Substitutions in a minibinder against a ferredoxin

A phenylalanine on a short helical stretch offers a broad, nonpolar ring at the site we consider. It belongs to our target, a ferredoxin from an unclassified Castellaniella, possibly one domain of that protein.

Target: MYIILTSKPGVYSATIRIGGTPIETYQYLFYGRCKAVFSLVRIDADIKIDIVEDTPPHIRNVVSSKFLDHFDTLDEARAELNHLVHFGGLDAVLQRCEPSGAVA

Starting binder, 78 residues: QSLYRVFLAALRRVRRRRALRSPRTLRYEYDGETVEATVTELEDGTIEVEVEAEDAPVVFSFDGEAGVPTMRLRRRRQ

Computed backbone of the complex, before any changes:
């Protein structure tokens, strides 16, 4: 099954230690600025997601993936990502990038 | 099936109808139980939806400027 992780550059990063395989990563661009990074991740069971604040002291919050939607297929996760980026009715620019998440 | 779906439903209801004048408590069915969601609109247009969860409330936000929903865990007080 698949989940969608969200990170906001300069605010927080969502990462996983174990139990998930990143498949695809996308940058959400708003007026040429990356406002969010979405990762489509394959999981076999619910995992713990580390949400780490980007500024010192880098406070970590742990959130279970059980609070997120789960998708049976990668195509369903991609469709939901499109719904998320168009939620406010604004045109969104998604740019696929490497799963390493090394984008600022 | 998820608390995130409760958040999206609350967000759509608030954004469609009228400017939120005060915090509202909305009730939704989730996994056969009634779940309460508290919806707050901030001065900058950010909408926060707080949903009760097992250990602590989970807070979701919609950035009105960027138009993308995000999730943020509410820190335990004290």
């Amino acid at each position: 099954m698949y989940i969608i992780l969200t990170s906001k550059p300069g605010v927080y990063s969502a990462t996983i230690r174990i139990g998930g395989t990143p498949i695809e990563t996308y940058q959400y661009l708003f007026y040429g600025r990356c406002k969010a990074v979405f990762s489509l991740v394959r999981i076999d069971a619910d995992i713990k997601i580390d949400i780490v604040e980007d500024t010192p002291p880098h406070i970590r919050n742990v959130v279970s993936s059980k609070f997120l939607d789960h998708f049976d297929t990668l195509d369903e996760a991609r469709a939901e990502l499109n719904h998320l980026v168009h939620f406010g009715g604004l045109d969104a620019v998604l740019q696929r990038c490497e799963p390493s998440g090394a984008v600022a | 099936q998820s608390l995130y779906r409760v958040f999206l439903a609350a967000l759509r209801r608030v954004r469609r109808r009228r400017a939120l004048r005060s915090p509202r408590t909305l009730r939704y069915e989730y996994d056969g139980e009634t779940v309460e969601a508290t919806v707050t609109e901030l001065e900058d247009g950010t909408i926060e939806v707080e949903v009760e969860a097992e250990d602590a409330p989970v807070v979701f936000s919609f950035d009105g400027e960027a138009g993308v929903p995000t999730m943020r865990l509410r820190r335990r007080r004290q």

Nothing here is measured in a lab: structures and outcomes alike are computed predictions. Each round makes substitutions in the working design, the best binder so far, and is judged against it. The starting binder has no reliable placement on the target.

1. Is p.Glu54Lys + p.Asp63Thr expected to enhance or reduce affinity? Result: it is expected to reduce it. The binder reverses a loop charge and removes a charge from strand 4. Neither version docks convincingly, so contacts cannot explain the decline.

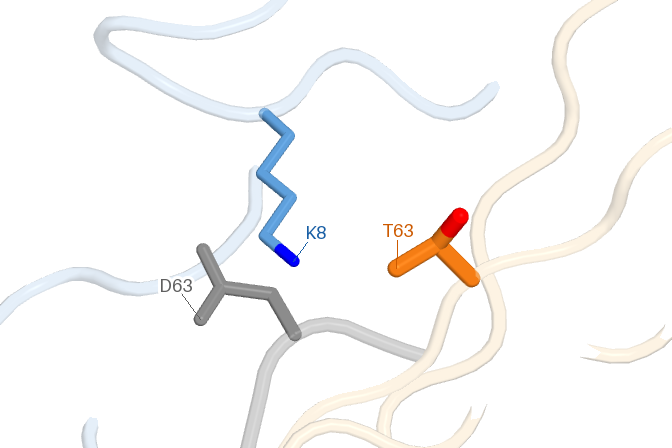
p.Asp63Thr near target Lys8, with the old binder overlaid on the new pose; in close-ups, old side chains are gray, new ones orange and target residues blue. These views use one predicted model apiece and draw its polar contacts as dashes; the description keeps to bonds found in a majority of the models.

2. Is p.Arg5Lys + p.Leu8Ile likely to make the binder stickier? Result: no, likely less sticky. These helix substitutions preserve positive charge and hydrophobicity, respectively, but alter shape. The placement remains too uncertain to interpret.

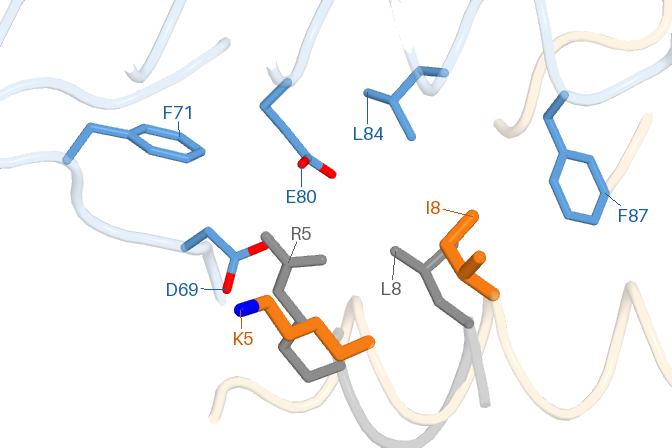
p.Arg5Lys + p.Leu8Ile with target Asp69, Phe71, Glu80, Leu84 and Phe87.

3. How does p.Leu11Trp + p.Pro69Phe compare with the working design? Result: it probably underperforms. Large aromatic rings enter the binder's helix and strand 5, yet the added nonpolar surface yields no credible pose.

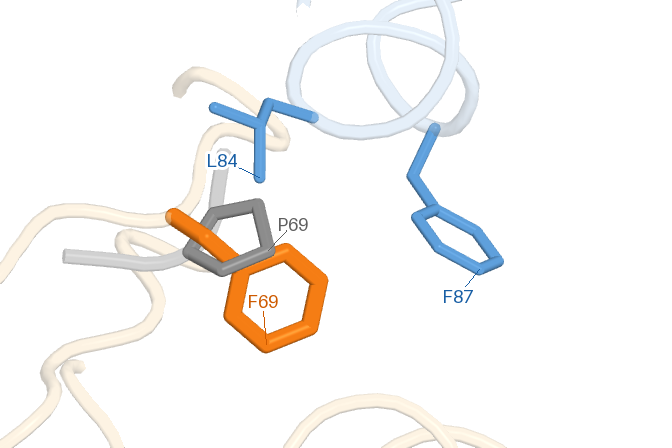
p.Pro69Phe with target Leu84 and Phe87.

4. What happens to predicted affinity with p.Ala66Thr + p.Leu73Val? Result: it falls. Side chains that branch close to the backbone enter a binder loop and strand 5. Again, there are no trustworthy contacts to explain why.

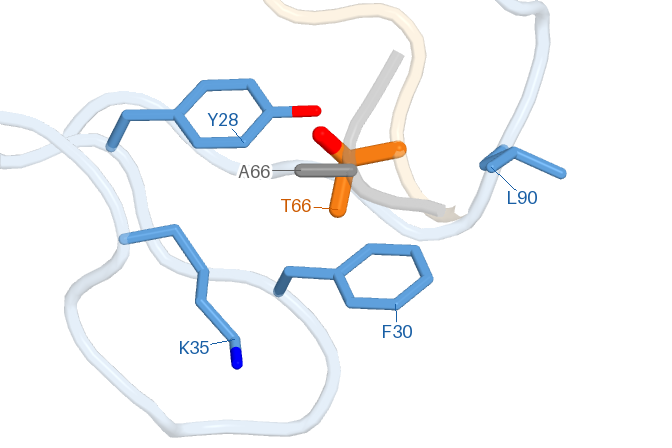
p.Ala66Thr with target Tyr28, Phe30, Lys35 and Leu90.

5. Would p.Leu3Ala + p.Phe60His strengthen the modelled grip? Result: no, it is predicted to weaken it. The binder loses hydrophobic bulk from its helix and gains a more polar ring on strand 4, still without settling on the target. The starting sequence remains our working design.

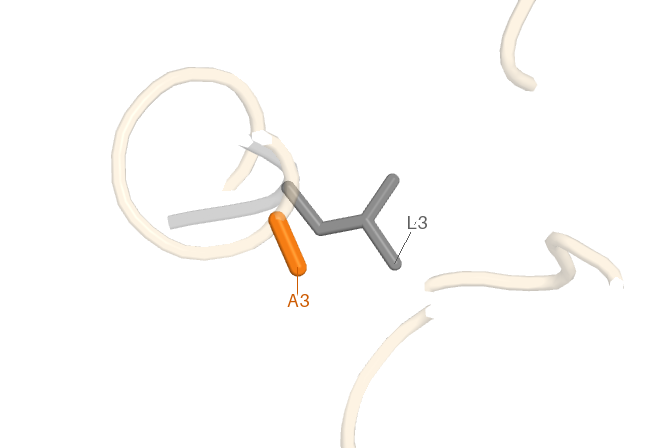
p.Leu3Ala, with the old binder overlaid on the new pose and no target residue close enough to draw.

6. Should we expect p.Arg72Leu + p.Arg75Gln to enhance or reduce affinity? Result: enhancement is expected, and both substitutions are kept. A credible pose appears. On binder strand 5, Leu72 brushes target Tyr12 and Ile51, while Gln75 grazes target Val63 and Phe67. Shedding positive charge may let this strand lie against a largely nonpolar surface, though we cannot divide the credit.

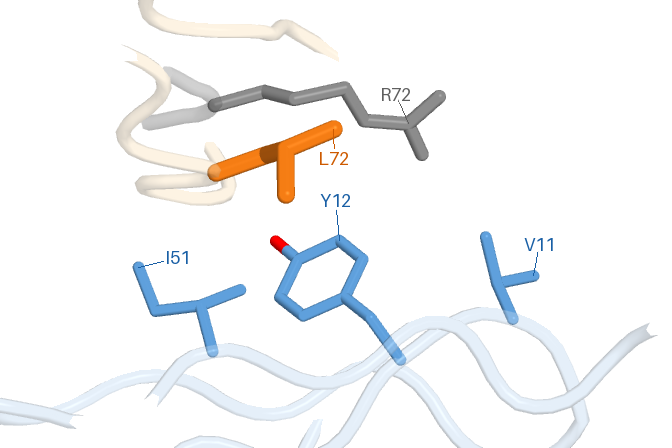
p.Arg72Leu with target Val11, Tyr12 and Ile51.

7. Does p.Leu11Val + p.Arg18Gly promise a stickier binder? Result: yes, likely stickier, and both carry forward. In the helix, Val11 rests on target Phe87 as leucine did, while loop position 18 has no lasting contact in either form. Binder Leu8 gains target Leu84, and binder Met71 trades target Ile4 for Leu5 and Leu68. Binder Pro69 leaves target Leu84, and binder Arg15 loses its hydrogen bond to the target's Phe87 backbone. The benefit may come from this general resettling.

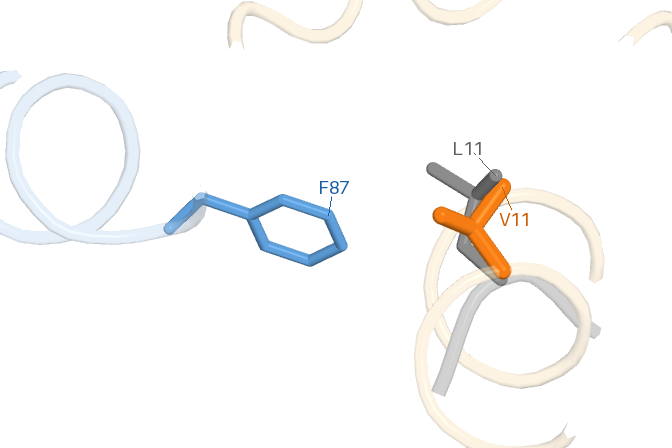
p.Leu11Val with target Phe87.

8. How does the binder fare with p.Ala53Leu + p.Pro57Ala? Result: it probably outperforms the working design and replaces it. Position 53, on strand 3, meets target Phe67 before and after, and leucine plausibly covers that ring more fully. Position 57, on strand 4, makes no sustained contact, though removing proline could help the strand itself. Binder Leu8 loses its contact with target Leu84.

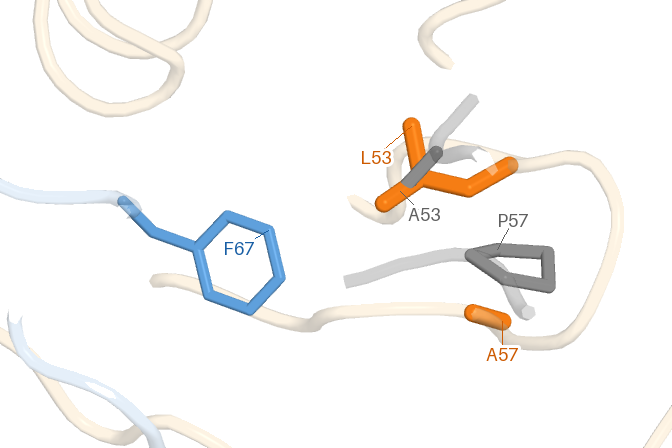
p.Ala53Leu + p.Pro57Ala with target Phe67.

9. Which way does predicted affinity move with p.Leu3Met + p.Tyr30Ile? Result: it falls sharply, and both are discarded. In the working design, helix residue Leu3 lies against target Phe67 and shares a backbone hydrogen bond with it, while Tyr30 on strand 1 skims target Lys66 and Phe67. The variant has no dependable pose. Both substitutions remain nonpolar, which suggests that shape matters around this ring.

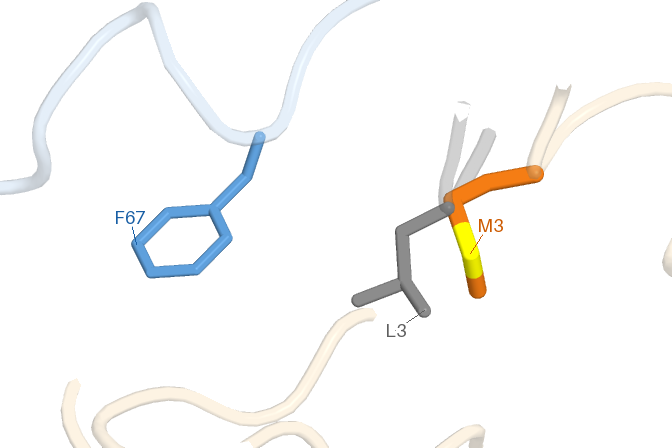
p.Leu3Met with target Phe67.

10. Would p.Tyr4Lys + p.Leu8Phe tighten the predicted grip? Result: no, it is expected to weaken it greatly, and neither is kept. Helix residue Tyr4 packs against target Leu68 and Leu84 and forms a backbone hydrogen bond with target Phe67. Lysine exchanges these for a salt bridge to target Asp69. Phe8 retains target Phe87 and adds His83 and Leu84, but binder Ser2 and Arg5 lose their packing on target Asp69. The new contacts apparently cannot make up for disturbing the start of the helix.

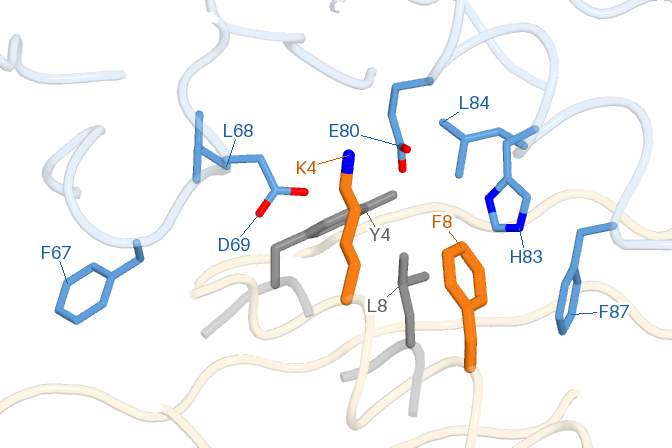
p.Tyr4Lys + p.Leu8Phe with target Phe67, Leu68, Asp69, His83, Leu84 and Phe87.

11. Is the expected effect of p.Val68Ile + p.Met71Gln to enhance or reduce affinity? Result: to reduce it, so both are dropped. On strand 5, Val68 sits among target Tyr28, Ala36 and Phe38, whereas isoleucine reaches Tyr28 and Lys35. Gln71 keeps methionine's contact with target Thr6 and hydrogen bond to Tyr12, but loses target Leu5 and Leu68. Binder Gly67 also loses its hydrogen bond to target Tyr28. Isoleucine may be too large for valine's niche, although glutamine could contribute.

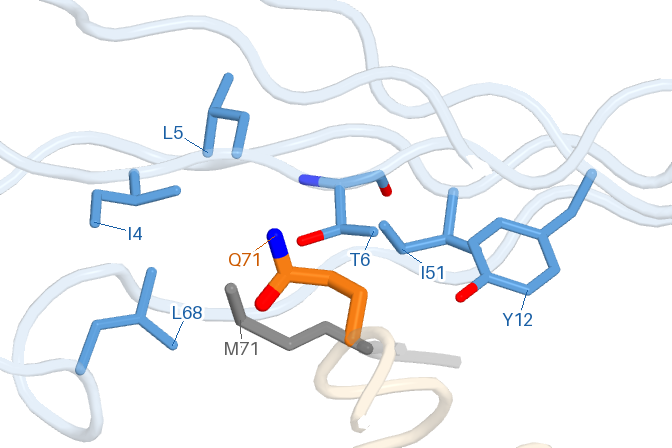
p.Met71Gln with target Ile4, Leu5, Thr6, Tyr12, Ile51 and Leu68.

12. Is the binder likely to be stickier with p.Tyr4Arg + p.Thr70Ile? Result: no, likely far less sticky, and the pair is rejected. Arg4 forms salt bridges with target Asp69 and Glu80, but gives up tyrosine's nonpolar contacts and backbone bond. Binder Arg5 loses its own bridge to target Asp69. On strand 5, Ile70 keeps target Thr6 and adds Lys8 and Tyr12. As in round 10, charge at position 4 seems a poor substitute for a ring lying against leucines.

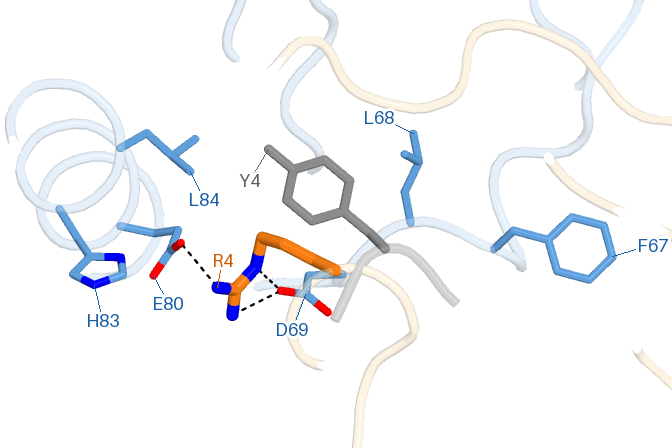
p.Tyr4Arg with target Phe67, Leu68, Asp69, Glu80 and Leu84.

13. How does p.Leu8Arg + p.Arg15Ile measure up to the working design? Result: it probably underperforms badly, and is set aside. Helix residue Leu8 had rested on target Phe87, and Arg15 had hydrogen-bonded to the backbone of target Gly88. Now the pose becomes unreliable. Placing charge at a nonpolar contact and removing a hydrogen-bond donor are both plausible causes.

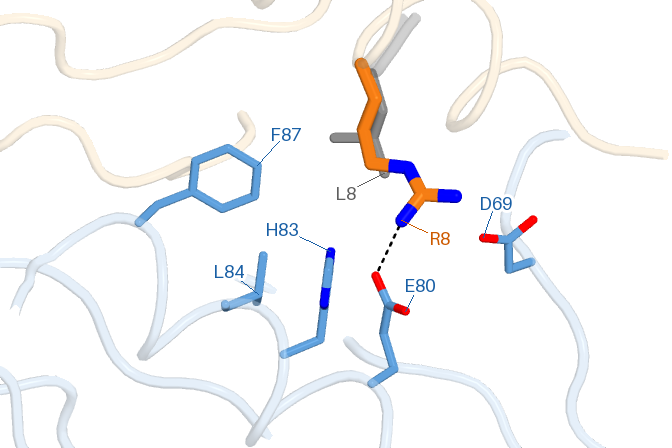
p.Leu8Arg with target Asp69, Glu80, His83, Leu84 and Phe87.

14. How does predicted affinity respond to p.Glu43Asp + p.Leu72Arg? Result: it falls steeply, and neither is retained. Loop position 43 has no stable contact either way. Leu72 only grazes target Ile51, while arginine packs against both Ile51 and Tyr12. However, binder Leu3 and Tyr4 lose their backbone bonds to target Phe67. Together with round 6, this suggests that arginine at 72 disturbs the wider fit.

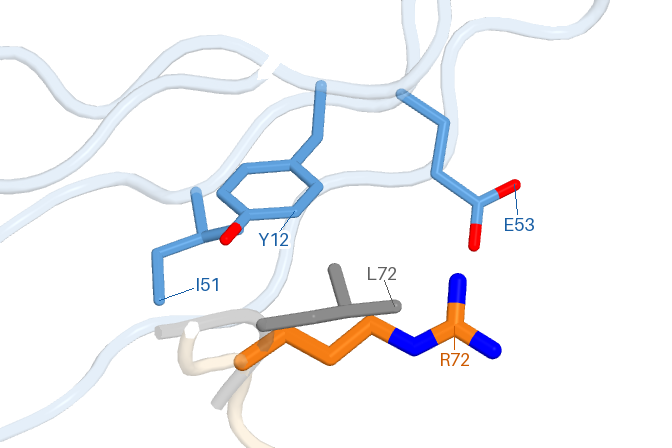
p.Leu72Arg with target Tyr12, Ile51 and Glu53.

15. Would p.Leu8Ile + p.Leu73Tyr give a firmer modelled grip? Result: no, a much weaker one is predicted, so the working design stands. Leu8 had packed on target Phe87, and Leu73 on strand 5 had lightly touched target Ile51, Asn61 and Val63. No convincing pose survives. Tyrosine may crowd the strand, but isoleucine at 8 also accompanies the decline in round 2.

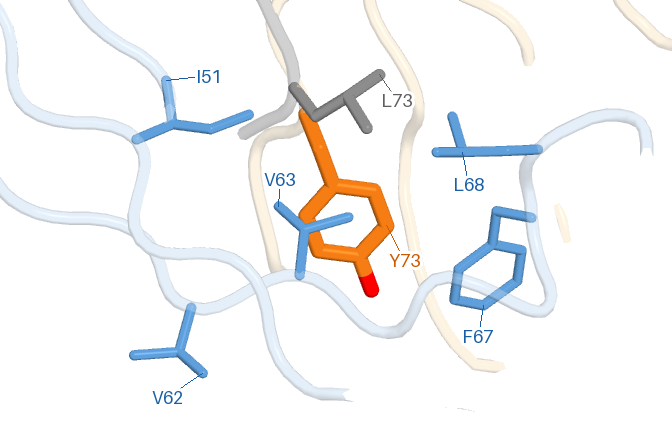
p.Leu73Tyr with target Ile51, Val62, Val63, Phe67 and Leu68.

16. Is p.Val51Ile + p.Met71Gly expected to enhance or reduce affinity? Result: it is expected to enhance it, and both are adopted. Position 51, on strand 3, has no persistent target contact in either form. Gly71 gives up methionine's packing and hydrogen bond, merely brushing target Thr6 and Tyr12. Its neighbours gain: binder Thr70 meets target Lys8 and hydrogen-bonds to Tyr12, and binder Leu72 reaches target Leu68. Removing the side chain may let the strand settle closer, which glutamine would not allow. Binder Leu3 loses its backbone bond to target Phe67, so that bond appears dispensable.

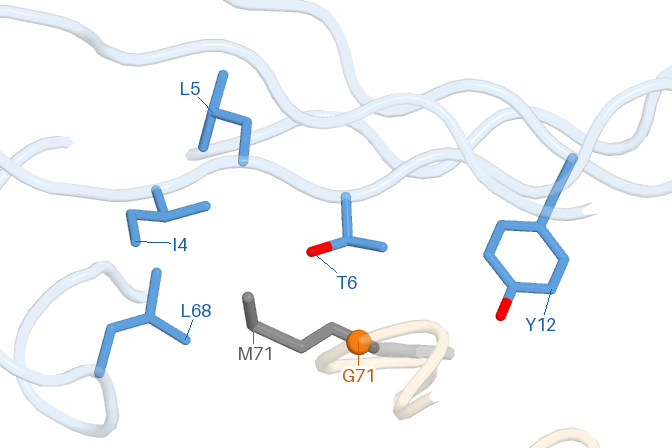
p.Met71Gly with target Ile4, Leu5, Thr6, Tyr12 and Leu68.

The best design combines the substitutions from rounds 6, 7, 8 and 16. It is predicted to bind far better than the start, with a confidently modelled interface.

Final binder: QSLYRVFLAAVRRVRRRGALRSPRTLRYEYDGETVEATVTELEDGTIEVEIELEDAAVVFSFDGEAGVPTGLLRQRRQ

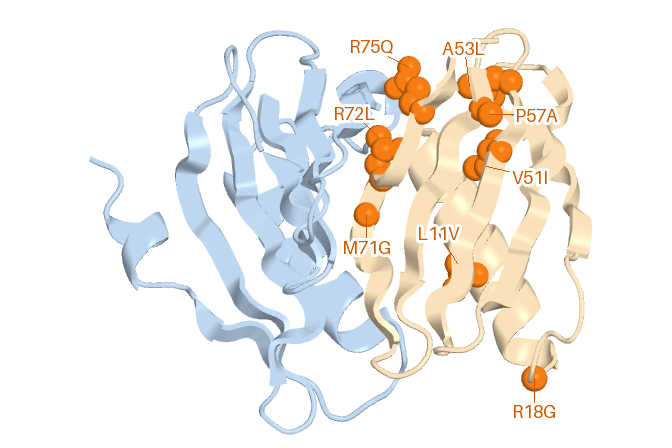
The final complex, with the target pale blue, the binder pale orange and side chains that differ from the start as orange spheres.

What does this target want? The predictions favor nonpolar cover for two rings. Target Phe67 is surrounded by binder Leu3, Leu53, Val58, Leu72 and the neutral Gln75. Target Phe87 is covered by binder Leu8, Val11, Phe62 and Pro69, along with Arg12. Binder Tyr4 adds a backbone bond to target Phe67 and packing on target Leu68.

Along strand 5, they favor modest, uncharged side chains: Val68 against target Tyr28, Ala36 and Phe38, Thr70 bonding to target Tyr12, glycine at 71, and leucines at 72 and 73. Charge fits where it has a partner, with binder Arg5 meeting target Asp69 and Glu80, and binder Asp63 meeting target Lys8.

The predictions argue against positive charge at binder positions 4, 8 and 72, and counsel care in reshaping Leu3, Leu8, Val68 or Leu73, even when local contacts increase. Because every substitution is tested with a partner, these individual preferences remain inferences.